# Substitutions in a nanobody against immunity protein 22

The target was immunity protein 22 of a polymorphic toxin system from the Chryseobacterium group, and the sequence used may be one domain of it. The site spanned helices, a short stretch of strand and several loops, mixing acidic and hydrophobic residues.

Target sequence: MKIDISYIGKITIKSLRDYILDNELEDEKVIILNKYNFDDIILEHLSTYKESAKFPYYIIGTLIEEDPFSRISLNRIGVINDYDYDFDYNNEDSDLNFY

The binder was a nanobody (VHH) of 124 residues.

Starting sequence: QVQLVESGGGLVQPGGSLRLSCAASGFTFSRFAMSWVRQPPGKGLEWVSGINSNGDNTTYADSVEGRFTIIRDNDKKMVYLQMTSLKTEDTAVYYCAREPRRRRNVGGTGGEVEGQGTQVTVSS

The two are predicted to dock like this:
């Protein structure tokens, strides 16, 4: 599977939104982030809106997820199609078990 | 099963200090950002502070910035809240919360907290 990897500068809710708009991402696209950049988005949401992020997490209709493939470097974004990986299946009961 | 157990609360005078502790189990602690939320008497949950999974990014509500410090220890699966210069308005039940990363993860301010919390009362 090919992952379209890009540098967009500092990864923030705003820069992700701007990227989505500027590139006119289709509904089936998913942005995947390195673990630590994903952390930063979750914390930015918390501090900005004073509430926990809700999942599935969308920015302007585009799904934002942690990289399940461990291929996205710190401070890069990956773009995949939602039919290339089933995030909902992997969120079934597996998050409860951590094994 | 996710468990978060808060401790370290108590009765303290204004200007005093407390350190709250949160022991985590039942999940891969080092994968998750964590937060402290509080519930003042007769009010809903209020976000206090957050920390990312490796501990190098912290955020604070304006009302506590400069007085409270969030710390984590991934080896011991612990989160702490060091509170100083306490005010009467800091009186609340304090909860730690796991911030969600996926659909089935629920954050503390998302309506569900895991533990019983620890009472902090600031009174002269």
């Amino acid at each position: 599977m090919k992952i379209d990897i890009s540098y967009i500068g500092k990864i923030t809710i705003k820069s992700l939104r701007d990227y989505i708009l500027d590139n006119e991402l289709e509904d089936e696209k998913v942005i995947i982030l390195n673990k630590y950049n994903f952390d930063d988005i979750i914390l930015e949401h918390l501090s900005t809106y004073k509430e926990s992020a809700k999942f599935p997490y969308y920015i302007i209709g585009t799904l934002i997820e942690e990289d399940p493939f461990s291929r996205i470097s710190l401070n890069r974004i990956g773009v995949i199609n939602d039919y290339d990986y089933d995030f909902d299946y992997n969120n079934e009961d597996s998050d409860l078990n951590f094994y | 099963q996710v468990q978060l157990v808060e401790s370290g609360g108590g009765l303290v005078q204004p200007g005093g200090s407390l350190r709250l502790s949160c022991a985590a189990s039942g999940f891969t602690f080092s994968r998750f950002a964590m937060s402290w939320v509080r519930q003042p008497p007769g009010k809903g949950l209020e976000w206090v502070s957050g920390i990312n999974s490796n501990g190098d990014n912290t955020t604070y509500a304006d009302s506590v910035e400069g007085r409270f410090t969030i710390i984590r220890d991934n080896d011991k699966k612990m989160v702490y809240l060091q509170m100083t210069s306490l005010k009467t308005e800091d009186t609340a039940v304090y909860y730690c919360a796991r911030e969600p990363r996926r659909r089935r993860n629920v954050g503390g301010t998302g309506g569900e907290v895991e533990g019983q919390g620890t009472q902090v009362t600031v009174s002269s």

All structures and outcomes described here were predicted by computation, and none was measured. Numbering is sequential along each chain rather than by an antibody scheme, and residues belong to the binder unless attributed to the target. Each mutant was made from the running best, initially the starting design, and compared with it.

## S30Q and R103L

The S30Q/R103L mutant ranked far worse. In the third binding loop (CDR3), R103 had rested against target F55 and P56 and formed a salt bridge with target D88, whereas S30 had no steady partner. The mutant could not be placed with confidence. Leucine cannot supply the charge pairing, a plausible cause, although the two substitutions were not separated.

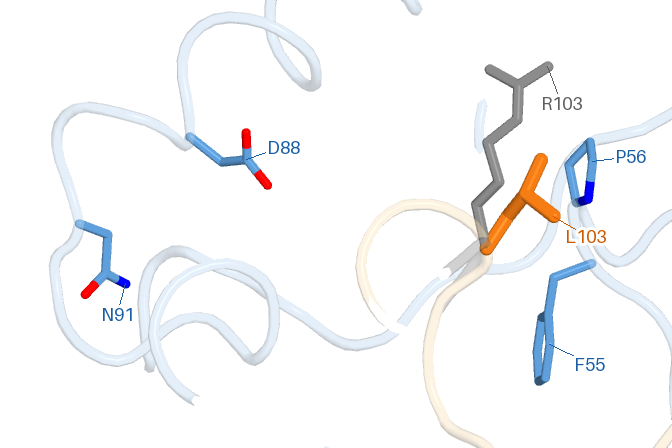
R103L near target F55, P56 and D88, with the old side chain in gray, the new one in orange and target residues in blue. Each close-up shows one of several predicted models, with close polar atoms joined by dashes; only those that persist from model to model count as bonds in the text.

## R31K and N105T

Predicted affinity fell sharply with R31K and N105T. R31, in CDR1, had formed a salt bridge with target E66 while lying near the like charge of target K35; N105 had no lasting contact. No reliable binding mode emerged. Lysine keeps the charge but has less reach and fewer hydrogen-bond donors than arginine, though either substitution could have been responsible.

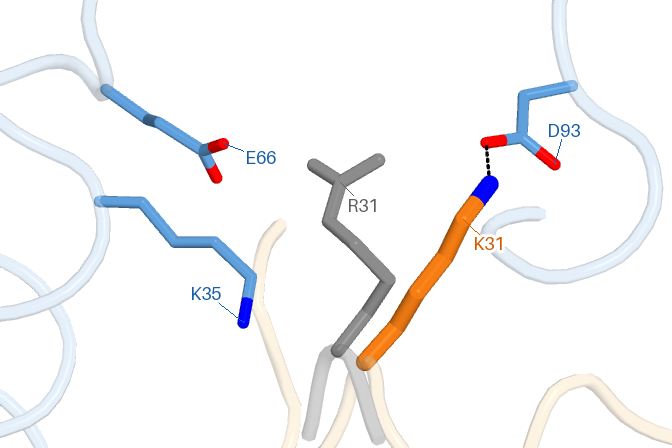
R31K with target K35, E66 and D93.

## R101S

On its own, R101S was predicted to be strongly deleterious. This CDR3 arginine had formed salt bridges with target D39 and E66, hydrogen-bonded to the backbone of target K35 and leaned on target I42. With serine, the binder's position became uncertain. A short, neutral side chain presumably could not link the acidic groups of the target's helix and strand.

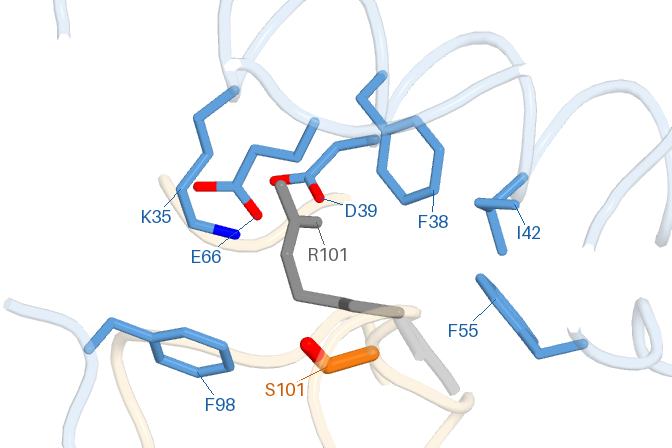
R101S among target K35, D39, I42 and E66.

## N105L

N105L was expected to reduce affinity greatly. N105 had made no steady contact with the target, yet the mutant gave no dependable pose, so the contacts did not explain the loss. Asparagine may have supported the shape of CDR3, which would also fit the earlier result for the mutant containing N105T.

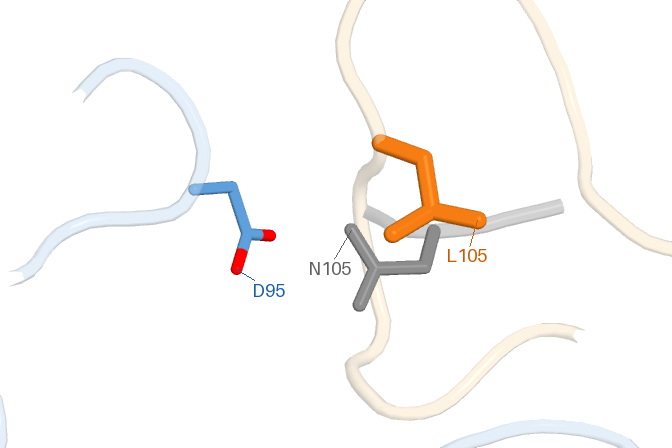
N105L with target D95.

## R102E and T109S

Combining R102E with T109S gave a mutant that ranked worse. R102 had lain against target N91, T109 had no regular partner, and the new complex was too uncertain to assign contacts. Glutamate may have been repelled by this acidic part of the target, but its effect was not isolated from that of T109S.

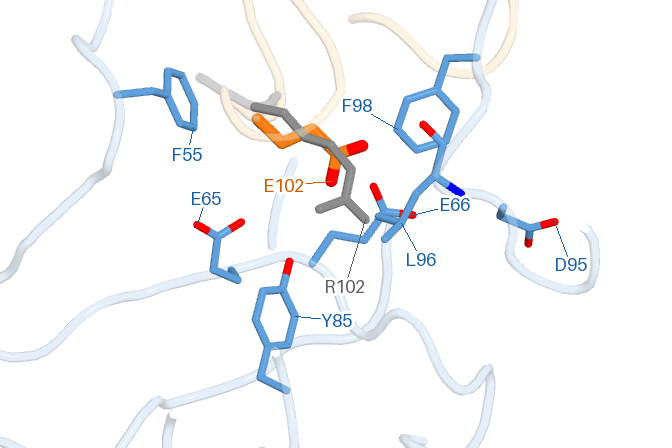
R102E near target F55, E65, E66 and D95.

## R102Y and T109G

Together, R102Y and T109G were predicted to be neutral, and the starting design remained the running best. Where arginine had met target N91, tyrosine only grazed target F55, E66 and Y99. Position 109 stayed free of steady contacts. The binder shifted, and R103 lost its salt bridge to target D88. Neither that bridge nor arginine at 102 therefore appeared indispensable.

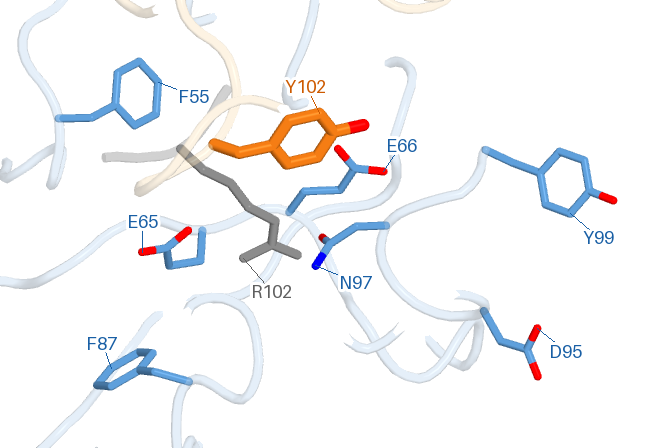
R102Y near target F55, E65, E66 and Y99.

## P100V

P100V caused a large fall in predicted affinity. Proline had nestled against target S52 and F55, and the valine mutant had no well-defined placement. Valine is also nonpolar but lacks the ring that restrains the backbone, suggesting that P100 both fitted this surface and helped orient the neighbouring R101.

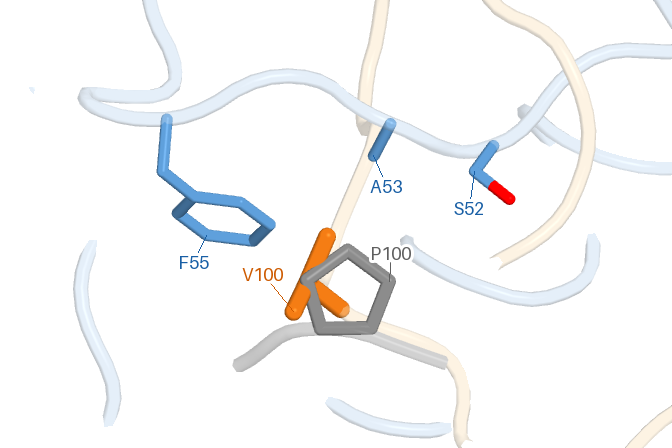
P100V laid onto the earlier design's pose, with target S52, A53 and F55.

## R31K and E99L

The mutant carrying R31K and E99L ranked far worse. E99 had touched target L46 and hydrogen-bonded to target S52, while R31 had paired with target E66. Neither replacement could be located reliably at the interface. A leucine side chain cannot form hydrogen bonds, which may have mattered, but R31K was never tested alone and its share remained unknown.

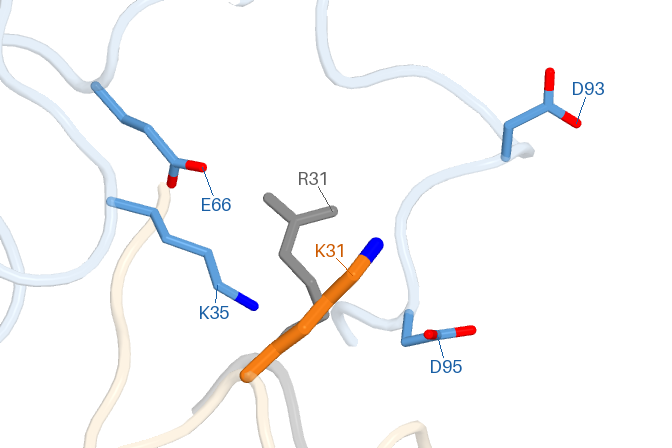
R31K with target K35, E66, D93 and D95.

## N54R and G110L

With N54R and G110L, predicted affinity rose, and this mutant became the running best. In CDR2, R54 lay against target Y36, which asparagine had only brushed. L110 came into light contact with target K50, E51 and S52, where glycine had had no steady partner. Both longer side chains plausibly added buried surface, though neither could be credited alone.

The binder also shifted. F32 now met target D95, N52 hydrogen-bonded to target D40, and R103 exchanged its salt bridge to target D88 for contact with target E92.

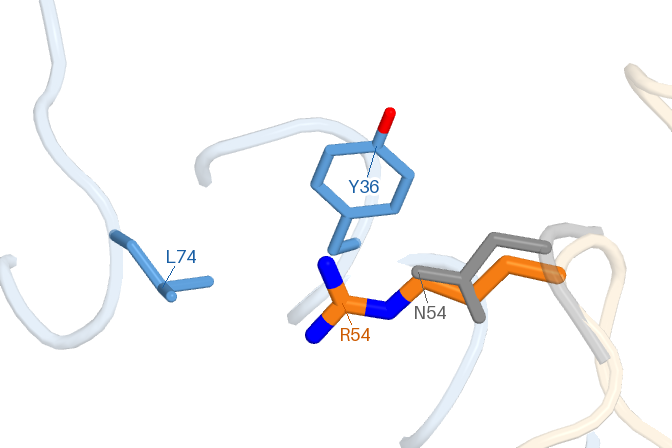
N54R with target Y36 and L74.

## S35N

S35N was predicted to be deleterious. Asparagine pressed against target L46, which serine had scarcely reached, but E99 lost its own contact with that leucine, and a main-chain hydrogen bond between R104 and target Y89 disappeared. The larger polar side chain may have displaced the base of CDR3, costing more than it added.

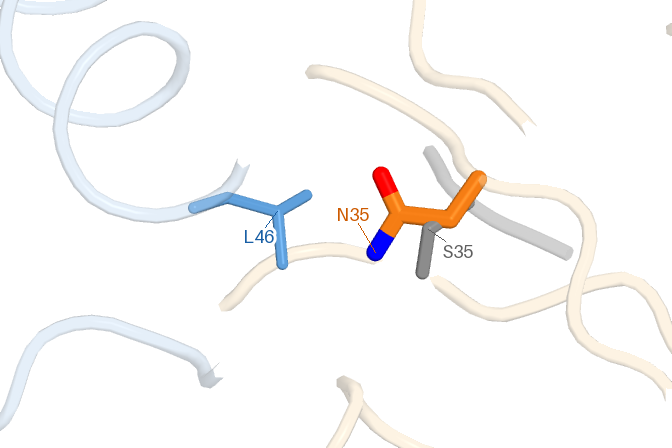
S35N beside target L46.

## R102I and R103Y

The pairing of R102I and R103Y was expected to reduce affinity substantially. In the running best, R102 had formed a salt bridge with target E65 and touched target S94, while R103 had contacted target E92 and made a backbone hydrogen bond to target S94. The mutant yielded no trustworthy pose. Replacing both positive charges with largely hydrophobic side chains probably suited this acidic region poorly.

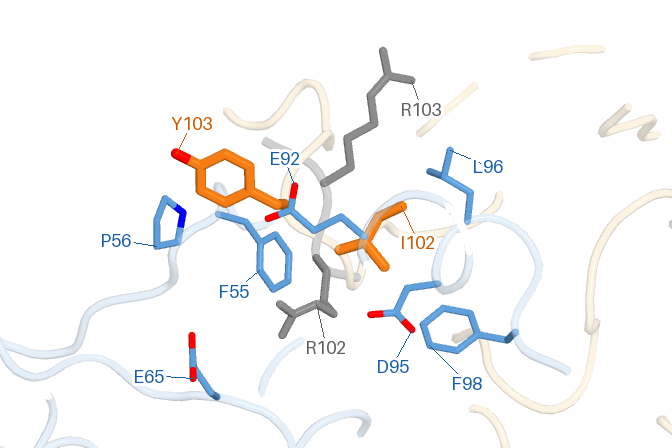
R102I and R103Y near target F55, P56, E65 and E92.

## N52D and R101L

Predicted affinity dropped steeply with N52D and R101L. N52 had hydrogen-bonded to target D40, and R101 had bridged target D39 and E66 while resting on target I42. No confident complex was obtained. The pair put a negative charge beside one carboxylate and withdrew a positive charge from others. This agreed with R101S, although the cost of N52D could not be separated.

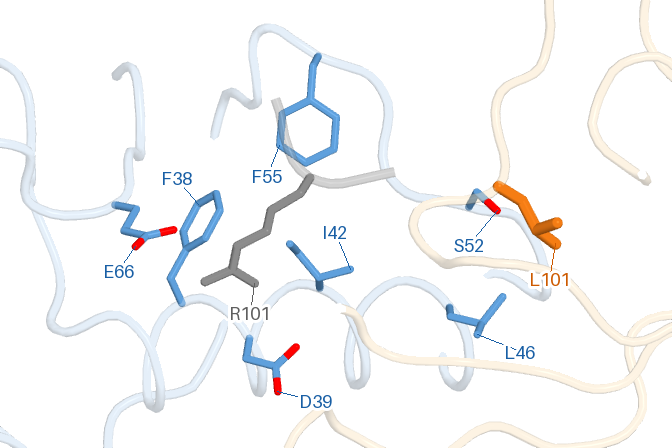
R101L laid onto the earlier design's pose, with target F38, D39, I42 and E66.

## G26L and T109R

The G26L/T109R mutant ranked better and was carried forward as the running best. R109 kept the main-chain hydrogen bond that T109 had by then formed with target S52, and added a hydrogen bond to the backbone of target K50. Position 26 had no steady target contact before or after, making T109R the likelier, but unproven, contributor.

Elsewhere, R101 regained its bond to the backbone of target K35, and R102 gained a salt bridge with target E66 and a hydrogen bond to target N91. F32, R103 and R104 lost contacts with target D95, E92 and Y89, respectively.

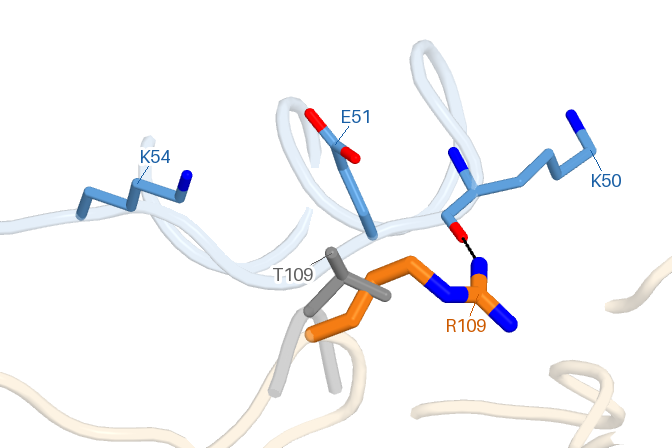
T109R with target K50, E51 and K54.

## L110V

L110V was predicted to be highly deleterious. Leucine had lain against target E51, whereas valine only skimmed target S52. The backbone hydrogen bonds from R109 and G111 to target S52 were lost, as was the salt bridge from R102 to target E66. Being shorter and branched next to the backbone, valine may have both missed the surface and distorted the flanking segment.

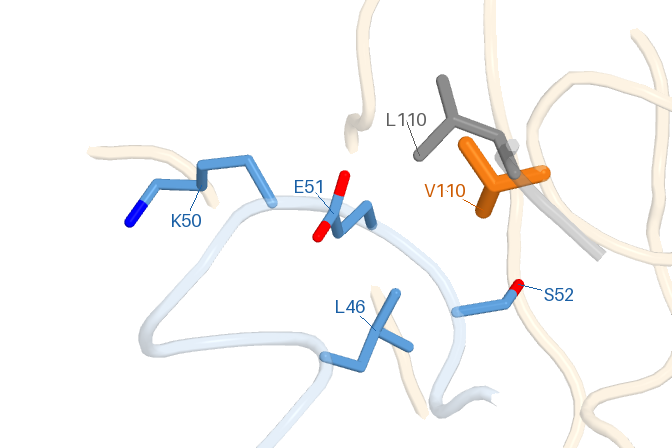
L110V with target L46, K50, E51 and S52.

## R54M and G111A

Introducing R54M and G111A left the binder ranked far worse. R54 had rested on target Y36, and the G111 backbone had hydrogen-bonded to target S52; the mutant's position was unresolved. Methionine lacks the flat, charged group that suits an aromatic neighbour, and alanine restricts backbone angles open to glycine. Either change could have accounted for the loss.

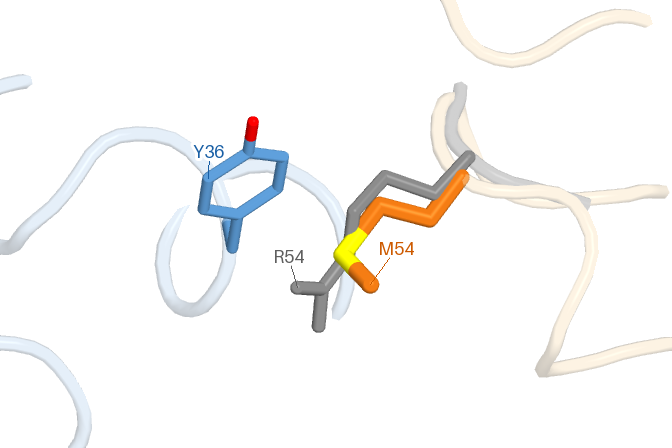
R54M beside target Y36.

## T28S and L110M

T28S with L110M lowered predicted affinity. Position 28 traded contact with target D95 for a hydrogen bond to the backbone of target Y99. Methionine preserved leucine's contact with target E51, which R109 now also touched, but R102 lost its salt bridge to target E66. These mixed changes did not clearly explain the decline or assign it to either substitution.

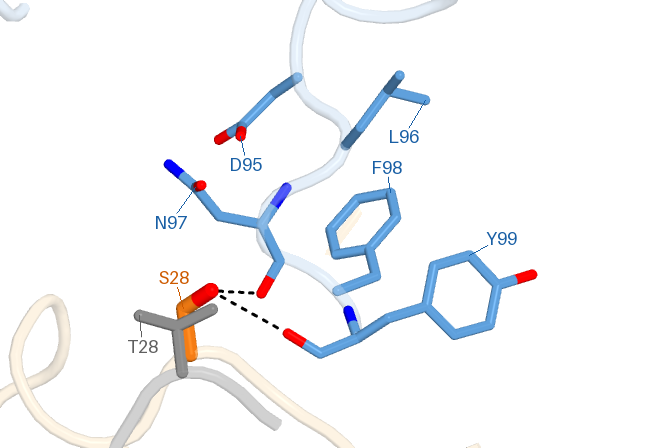
T28S near target D95, F98 and Y99.

## R102S

R102S alone was expected to enhance affinity, and it joined the running best. Arginine had formed salt bridges with target E66 and D93 and had both touched and hydrogen-bonded to target N91. Serine made only glancing contact with target F55 and N91, so its own contacts did not explain the gain. A small residue may have left room for R103, which in this mutant formed salt bridges with target E65 and D88.

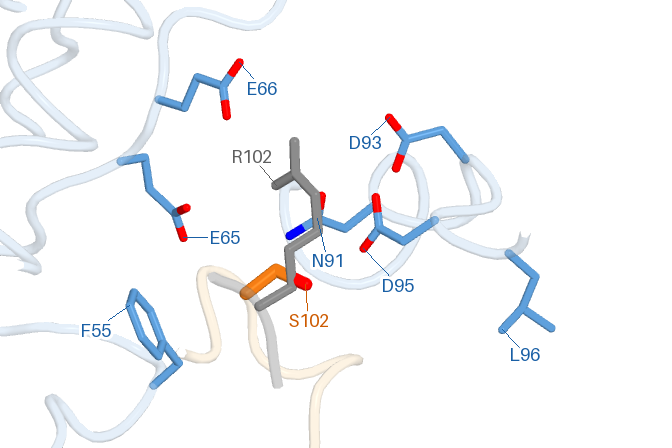
R102S near target F55, E66, N91 and D93.

## S102W and R109K

A large drop in predicted affinity followed S102W and R109K. Despite its bulk, tryptophan merely brushed target F55, E66 and N90. Lysine retained neither arginine's contact with target E51 nor its main-chain bond to target S52. R103 also lost its salt bridge with target D88, and L110 came away from target E51. Because another aromatic residue, tyrosine, had been tolerated at 102 in an earlier background, bulk alone was not an established cause.

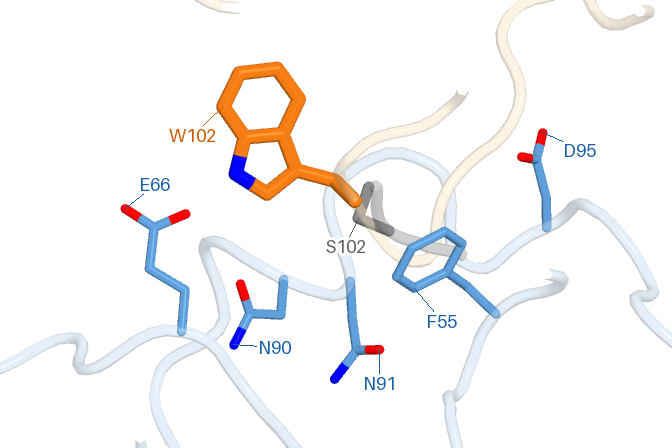
S102W near target F55, E66, N90 and N91.

## G111N

The G111N mutant ranked worse. Glycine had made a backbone hydrogen bond to target S52, whereas asparagine found no steady partner, and R109 also lost its main-chain bond to that serine. As with the mutant containing G111A, an added side chain may have kept this segment from lying close to the target loop.

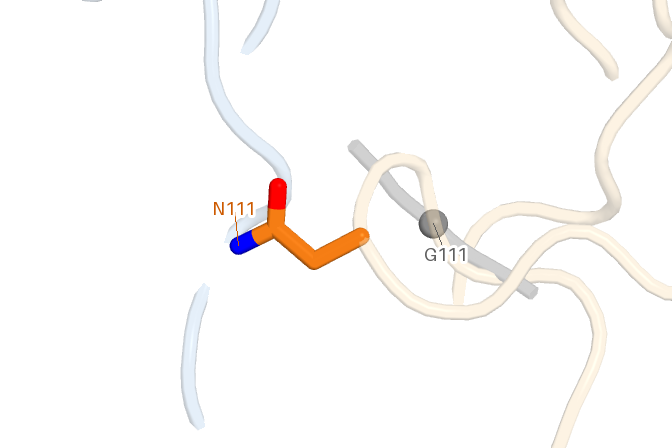
G111N with the old binder laid onto the new pose and no target residue near enough to be drawn.

## Final design and preferences of the site

The best design overall was the one produced by R102S. It carried G26L, N54R, R102S, T109R and G110L, ranked far better than the start, and had a confidently predicted interface.

Final sequence: QVQLVESGGGLVQPGGSLRLSCAASLFTFSRFAMSWVRQPPGKGLEWVSGINSRGDNTTYADSVEGRFTIIRDNDKKMVYLQMTSLKTEDTAVYYCAREPRSRRNVGGRLGEVEGQGTQVTVSS

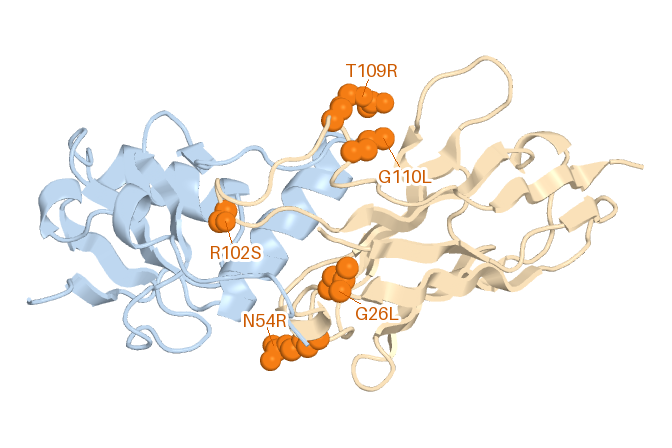
The final complex, with the target in pale blue, the binder in pale orange and side chains that differ from the start as orange spheres.

The predictions favored arginines placed against the target's acidic groups. The clearest case was R101, which bridged target D39 and E66. R103, paired with target E65 and D88, and R31, paired with target E66 and D95, had support only from double mutants. Charge was not useful everywhere: at 102, a small, neutral serine ranked above arginine.

They also favored a close fit along the target loop from K50 to F55, with proline at 100, leucine at 110, glycine at 111 and, less certainly, glutamate at 99 and arginine at 109. On the adjacent helix, R54 lay against target Y36, while N52, S53 and N57 supplied hydrogen bonds to target D39 and D40. W47 and T59 covered target L43, L46 and S47 but were never varied.

The predictions argued against shortening and neutralizing R101, placing valine at 100 or 110, and introducing asparagine at 35 or 111. New negative charges near the acidic surface appeared only in mutants that ranked worse. Replacing N105 was also disfavored despite its lack of steady contacts, suggesting that the shape of CDR3 mattered alongside the side chains it presented.